Designing a nanobody against a bacterial reactive intermediate/imine deaminase

The starting design was a 125-residue nanobody that sat against a patch of loops on its target, a bacterial reactive intermediate/imine deaminase. Every structure and outcome described here was computed, and none was measured.

Target sequence: MSFKKNIISTDKAPSAVGTYSQGVEFNGVFYFSGQIGIDPADGILKEGFVPQLDQIMKNIDGLLESQDLTRENIIKTTIFVTDLANFGEVNAAYEKYFTAPYPARSCVQAAALPKDAVVEIEVIAAKN

Starting nanobody: QVQLVESGGGSVQAGGSLRLSCAASGRTDDLELMAWFRQAPGKERENVAVINIVVDRIYYAESVKGRFTISRDNAKNTVYLQMNSLKPEDTAVYYCAADLKYYYSPRGSGGSLYWGQGTQVTVSS

Predicted structure:
């Protein structure tokens, strides 16, 4: 029996360009690549923390939708910011995006993020 | 490490056409996007068209859809903007921009895009 993983690819989130996939599904668990605030339509990073964060939430929705998942399927998020002073904005966005029960969460400050992004969010989701 | 040189700007009457060129040099193997932006006097710079040269996807701003066409010559690392049915509202400095693949974008460059010097397009009534 060979190892099997399903590659996720959709135009509803920024294209993968390099040695990674937009997401991988294995045994009903969905591992999505970290999202920065790039608009999938034009491929351009939004300017500012809140605009990037809003775009990230749209990109996550696009990934979920491509797999017939909803926000309720999210079991873990990991948030990378370049400045933890913006943590209040993350909390505000999460209050709008999620309802109880909430996914597990980590938030850490990174020295840098790709393309000089100021926030990145990685999501793991699951389905029965 | 990417240099961009625009050419092809000029003056034209409304209804006319122009073709802009942007030649990329330097670290061109790592390019993901090439794009055209424009800035009219007193206005913010706006995205006009983008080509993702890795996955061959194209974006146009609504204001230019059906009139402008972005294309590329892979052998020469050159993108073109064919501008047809030009209007006075298209008068602007047009900038070529480029972005590297996600993995290679340098931190602290003052932005994620490389920019050309710009070329003036003037459309008279």
């Amino acid at each position: 029996m060979s190892f099997k993983k399903n590659i996720i690819s959709t135009d509803k989130a920024p294209s993968a360009v390099g040695t990674y996939s937009q997401g991988v599904e294995f045994n009903g668990v969905f591992y999505f690549s970290g999202q920065i605030g790039i608009d999938p339509a034009d491929g351009i990073l939004k300017e500012g923390f809140v605009p990037q964060l809003d775009q990230i939430m749209k990109n996550i929705d696009g990934l979920l939708e491509s797999q017939d998942l909803t926000r309720e399927n999210i079991i873990k998020t990991t948030i990378f910011v370049t400045d933890l002073a913006n943590f209040g904005e993350v909390n505000a966005a999460y209050e709008k995006y999620f309802t109880a029960p909430y996914p597990a969460r980590s938030c850490v400050q990174a020295a840098a993020l790709p393309k000089d992004a100021v926030v990145e969010i990685e999501v793991i989701a699951a389905k029965n | 490490q990417v240099q961009l040189v625009e050419s092809g700007g000029g003056s034209v009457q409304a209804g006319g056409s122009l073709r802009l060129s942007c030649a990329a040099s330097g670290r061109t193997d790592d390019l993901e996007l090439m794009a055209w932006f424009r800035q009219a006097p007193g206005k913010e710079r706006e995205n006009v068209a983008v080509i993702n040269i890795v996955v061959d996807r194209i974006y146009y701003a609504e204001s230019v859809k059906g009139r402008f066409t972005i294309s590329r010559d892979n052998a020469k690392n050159t993108v073109y903007l064919q501008m047809n049915s030009l209007k006075p509202e298209d008068t602007a400095v047009y900038y070529c921009a480029a972005d590297l693949k996600y993995y290679y974008s340098p931190r602290g460059s003052g932005g994620s895009l490389y920019w050309g010097q710009g070329t003036q397009v003037t459309v008279s009534s």

Residues are numbered sequentially along each chain, without an antibody numbering scheme. The binder's E32, in CDR1, lay against the target's V17 and formed a salt bridge with its K115. From CDR2, V54 touched the target's V17, V55 its S15, and Y59 its A41 and D42, while framework residue N47 hydrogen-bonded to that same D42. CDR3 gathered around the target's K115, with a salt bridge from D99, a backbone hydrogen bond from L100 and packing from S112.

Each round mutated the binder and compared the result with the incumbent, the best design up to that point.

Round 1. S112Y replaced the CDR3 serine that rested against the target's K115. The mutation was predicted to be severely damaging and was dropped. The variant could not be placed on the target with confidence, so its contacts were unknown. Possibly an aromatic ring needed more room than this position offered.

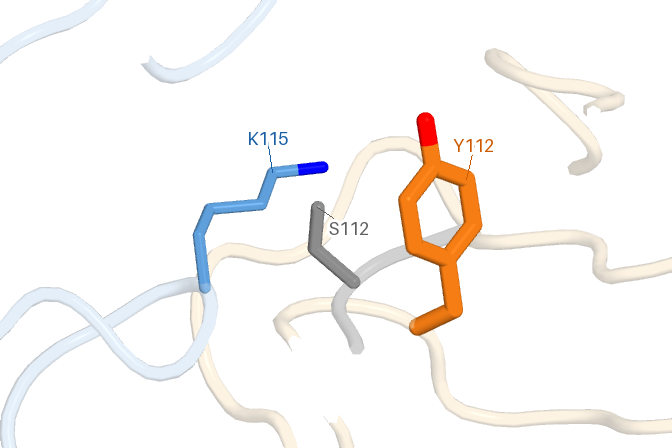
S112Y beside the target's K115, with the old side chain in gray, the new one in orange and target residues in blue. Dashes in these pictures mark polar contacts in a single prediction; the description keeps to bonds found in a majority of the models.

Round 2. D99Q and R107L came together in CDR3, where D99 had paired with the target's K115 and R107 had grazed its T82, A111 and D116. The modelled interaction was essentially unchanged, and the incumbent stayed. Q99 hydrogen-bonded to the backbone of the target's G43, and L107 made no lasting contact. The salt bridge thus seemed replaceable, although the two mutations could have offset each other.

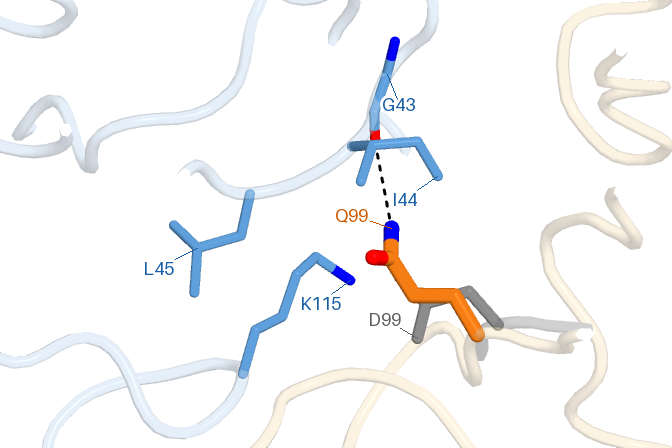
D99Q with the target's G43, I44, L45 and K115.

Round 3. R107Y changed that same arginine, with its light contacts to the target's T82, A111 and D116. This variant was expected to be a weaker binder and was set aside. No reliable pose emerged. Since leucine had been accommodated in round 2, the rigid ring was a likelier culprit than the lost charge.

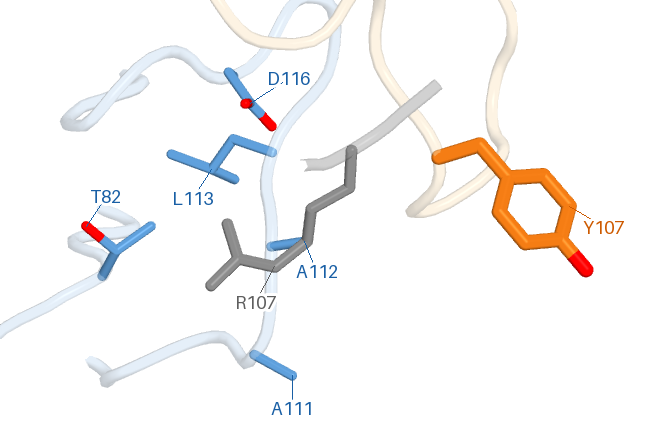
R107Y with the target's T82, A111, A112, L113 and D116.

Round 4. Y103S shortened a CDR3 residue that had no consistent contact with the target. The modelled interaction got stronger, and the variant became the incumbent. S103 only brushed the target's K115, too little to explain the gain. Removing the ring may have let the loop settle more comfortably.

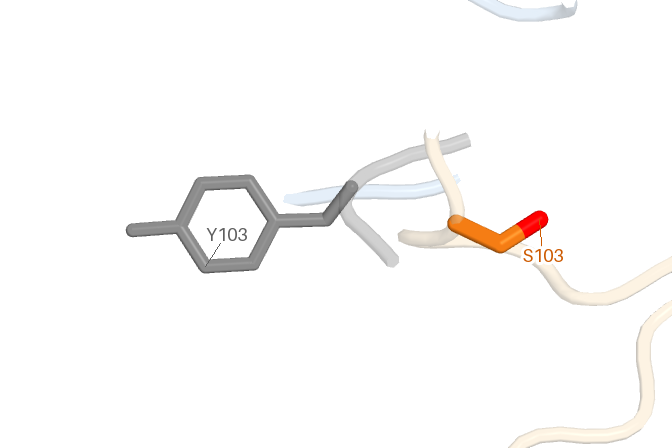
Y103S, with the old binder laid onto the new pose and no target residue near enough to draw.

Round 5. S112Y was tried on the new incumbent, whose serine lightly touched the target's K115 and D116. The modelled interaction got much weaker, and serine stayed. Again there was no trustworthy pose. The same result in two backgrounds supported the idea that space here was tight.

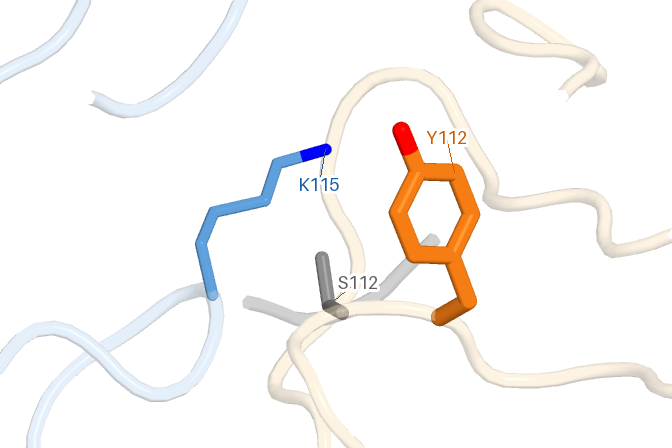
S112Y in the Y103S background, with the target's K115.

Round 6. D99Y and P106K were introduced together. The aspartate had lain against the target's K115 in a salt bridge, while the proline had skimmed its D116. The pair was predicted to be advantageous, and both were carried forward. Y99 packed against the target's I44 and K115 and hydrogen-bonded to the backbone of L45, so one side chain now spanned two target loops. K106 still only skimmed D116, and the binder's S112 gained a hydrogen bond to the backbone of K115. The contacts pointed toward the tyrosine, but this round could not divide the credit.

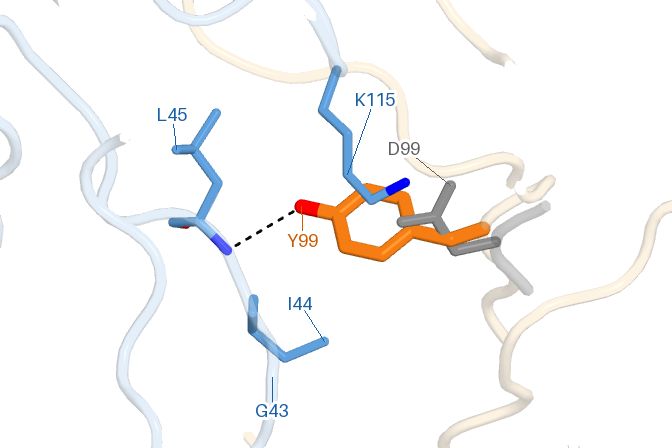
D99Y with the target's G43, I44, L45 and K115.

Round 7. R57K and S103G altered a CDR2 arginine that hydrogen-bonded to the target's S15 and a serine whose backbone by now bonded to that of the target's K115. The combination was predicted to be tolerated, with no gain, and was not kept. K57 made only glancing contact with the target's S15 and P40, and the binder's S112 lost its hydrogen bond. G103 preserved the backbone bond, which needs no side chain.

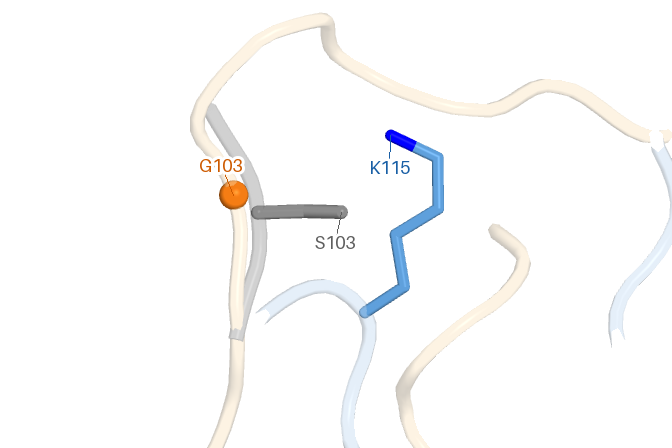
S103G with the target's K115.

Round 8. Y99F removed the hydroxyl from the tyrosine that touched the target's I44 and K115 and bonded to its L45 backbone. A far weaker binder was expected, so tyrosine was retained. F99 still met I44 but lost the other two contacts. The binder's S112 also lost its hydrogen bond, and the binder's L113 its packing against I44. The hydroxyl probably anchored the ring and, through it, the neighboring parts of CDR3.

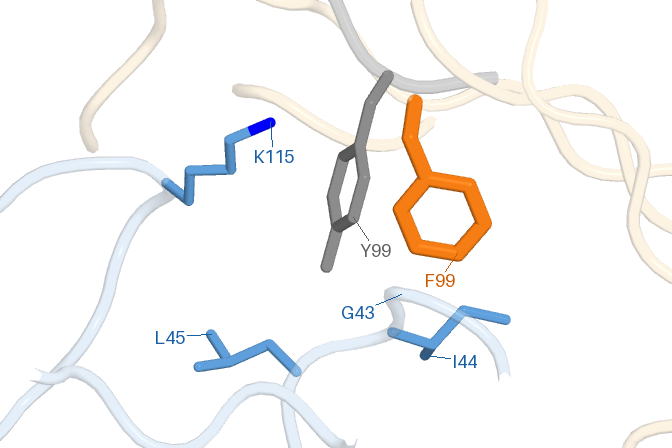
Y99F with the target's G43, I44, L45 and K115.

Round 9. Y99H put a smaller, polar ring in place of the tyrosine linking the target's I44, L45 and K115. This was predicted to be very damaging and was discarded. H99 made only faint contact with those residues and G43. Histidine can form hydrogen bonds, but it apparently lacked the reach to bond and pack as tyrosine did.

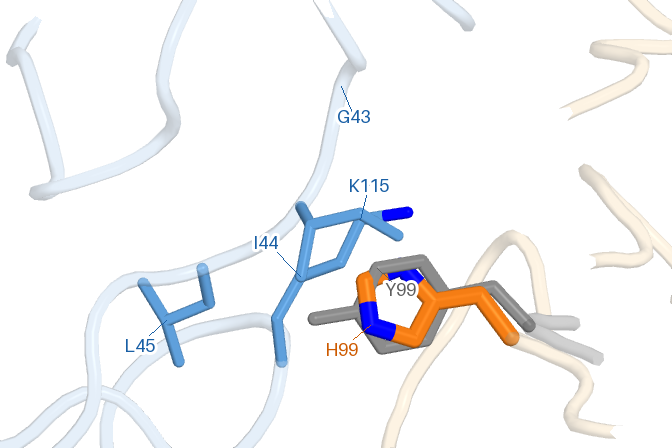
Y99H with the target's G43, I44, L45 and K115.

Round 10. Y59A cut back the CDR2 tyrosine lying over the target's A41 and D42. The modelled interaction weakened sharply, and the incumbent stood. A59 touched only D42. Although the binder's L33 picked up the target's G43, its N47 lost the bond to D42 and its L113 lost contact with I44. The broad ring seemed to help seat this whole target loop.

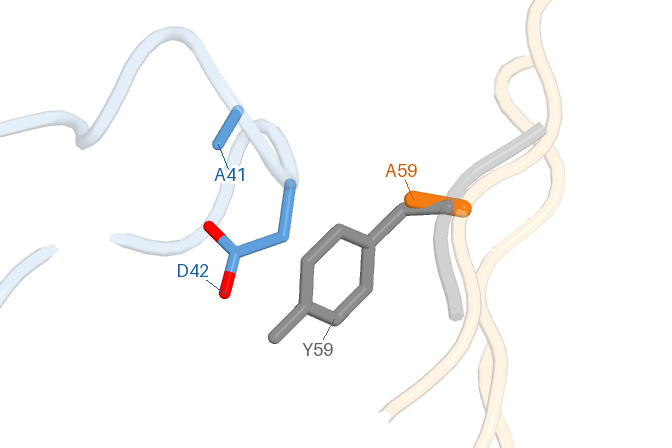
Y59A with the target's A41 and D42.

Round 11. L113S exchanged the binder's CDR3 leucine, which leaned on the target's I44, for a small polar residue. The result was expected to be a weaker binder and was not adopted. S113 had no persistent contact. The binder's L33 and V50 also came away from I44, and its V55 from the target's S15. The leucine was probably part of a hydrophobic cluster shielding I44 from water.

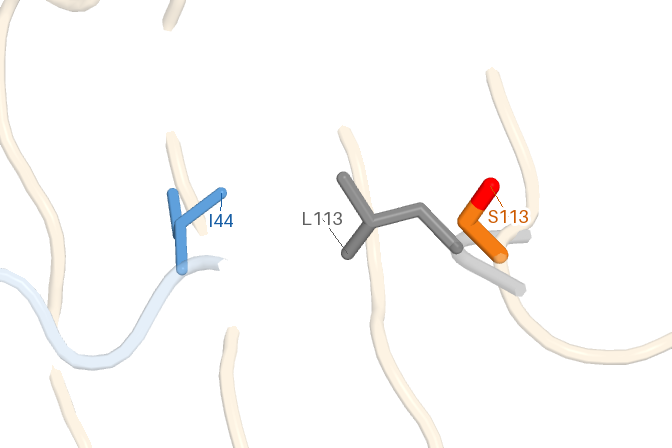
The binder's L113S with the target's I44.

Round 12. R57D reversed the charge of the arginine that hydrogen-bonded to the target's S15. The predicted damage was large, and arginine stayed. D57 scarcely reached S15. Lysine had been tolerated in round 7, alongside S103G, which suggested that length or positive charge mattered here. An aspartate might also have been repelled by the target's nearby D11.

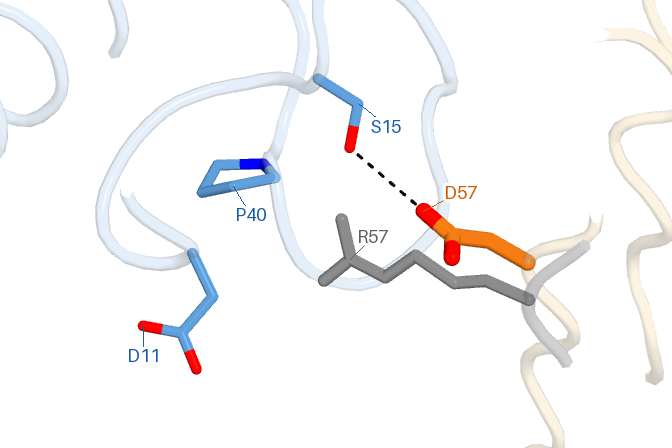
R57D with the target's D11, S15 and P40.

Round 13. N52K lengthened a CDR2 residue that had made no regular contact with the target. The modelled interaction strengthened, and this design took over as the incumbent. K52 hydrogen-bonded to the backbone of the target's P40 and A41 and lay against D42. The binder's L33 gained contact with the target's G43, and its S105 with D116. Lysine likely suited this spot because its long chain could deliver a positive amino group to backbone carbonyls beside an acidic residue.

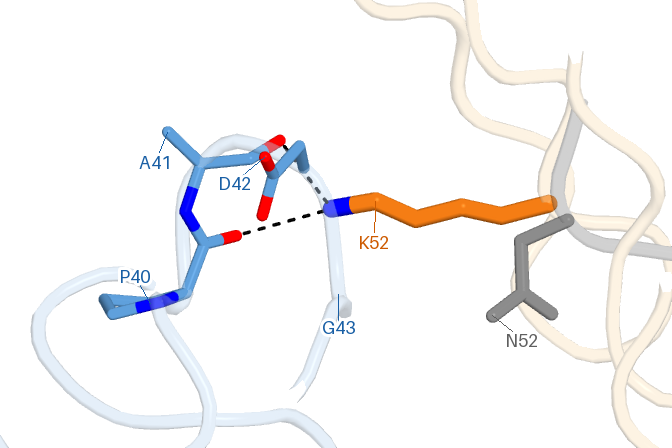
N52K with the target's P40, A41, D42 and G43.

Round 14. K52T substituted a short, branched residue for the lysine engaging the target's P40, A41 and D42. It was predicted to be highly damaging, and lysine remained. The complex had no dependable pose. Threonine presumably could not span the gap, but asparagine had not done so either and still allowed a pose, so branching may have added a penalty.

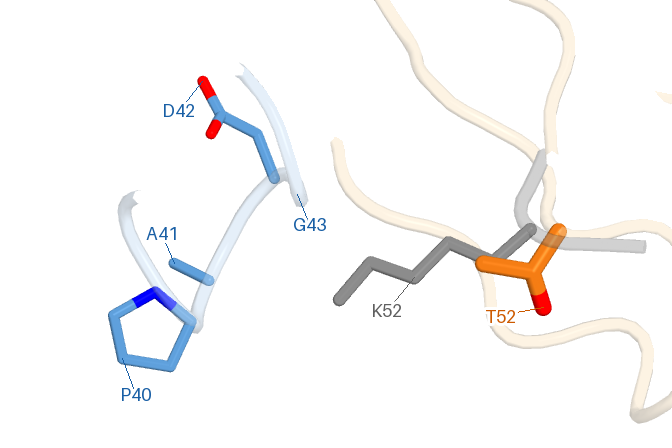
K52T laid onto the earlier design's pose, with the target's P40, A41, D42 and G43.

Round 15. S105V changed a CDR3 serine that packed against and hydrogen-bonded to the target's D116. The modelled interaction stayed about the same, and the incumbent was kept. V105 made only slight contact with D116, and the binder's S112 no longer packed against it. These contacts apparently contributed little, perhaps because water can satisfy an aspartate equally well.

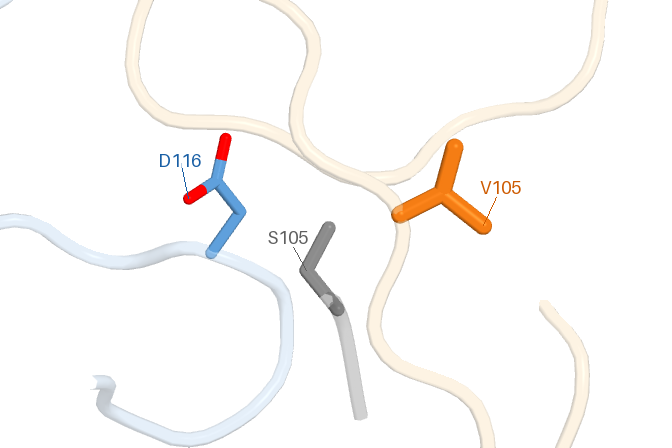
S105V with the target's D116.

The best design overall came from round 13 and carried N52K, D99Y, Y103S and P106K. It was expected to be a far stronger binder than the start, although its predicted interface was only moderately confident.

Final nanobody: QVQLVESGGGSVQAGGSLRLSCAASGRTDDLELMAWFRQAPGKERENVAVIKIVVDRIYYAESVKGRFTISRDNAKNTVYLQMNSLKPEDTAVYYCAAYLKYSYSKRGSGGSLYWGQGTQVTVSS

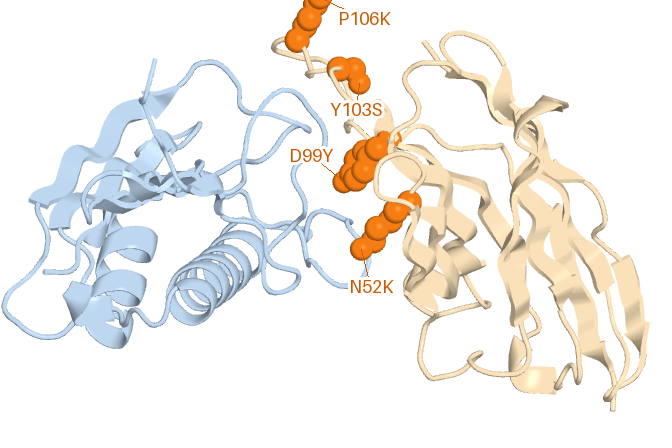
The final complex, with the target in pale blue, the binder in pale orange and side chains that differ from the start as orange spheres.

The predictions favored a binder that held the target's P40–L45 loop and K115 together. Binder position 99 wanted tyrosine, with a ring to pack against I44 and K115 and a hydroxyl to reach the L45 backbone. Position 52 favored a long, positive lysine, and position 59 a broad ring over the target's A41 and D42. The target's I44 called for hydrophobic cover, supplied in the final model by the binder's L33 and F37, with leucine also preferred at binder position 113. Position 57 suited a long basic residue, and its arginine ended in a salt bridge with the target's D11. Small residues fitted at 103 and 112, while 105 accepted serine or valine.

The predictions argued against tyrosine at binder positions 103, 107 and 112, phenylalanine or histidine at 99, aspartate at 57 and threonine at 52, and against trimming the side chains at 59 and 113.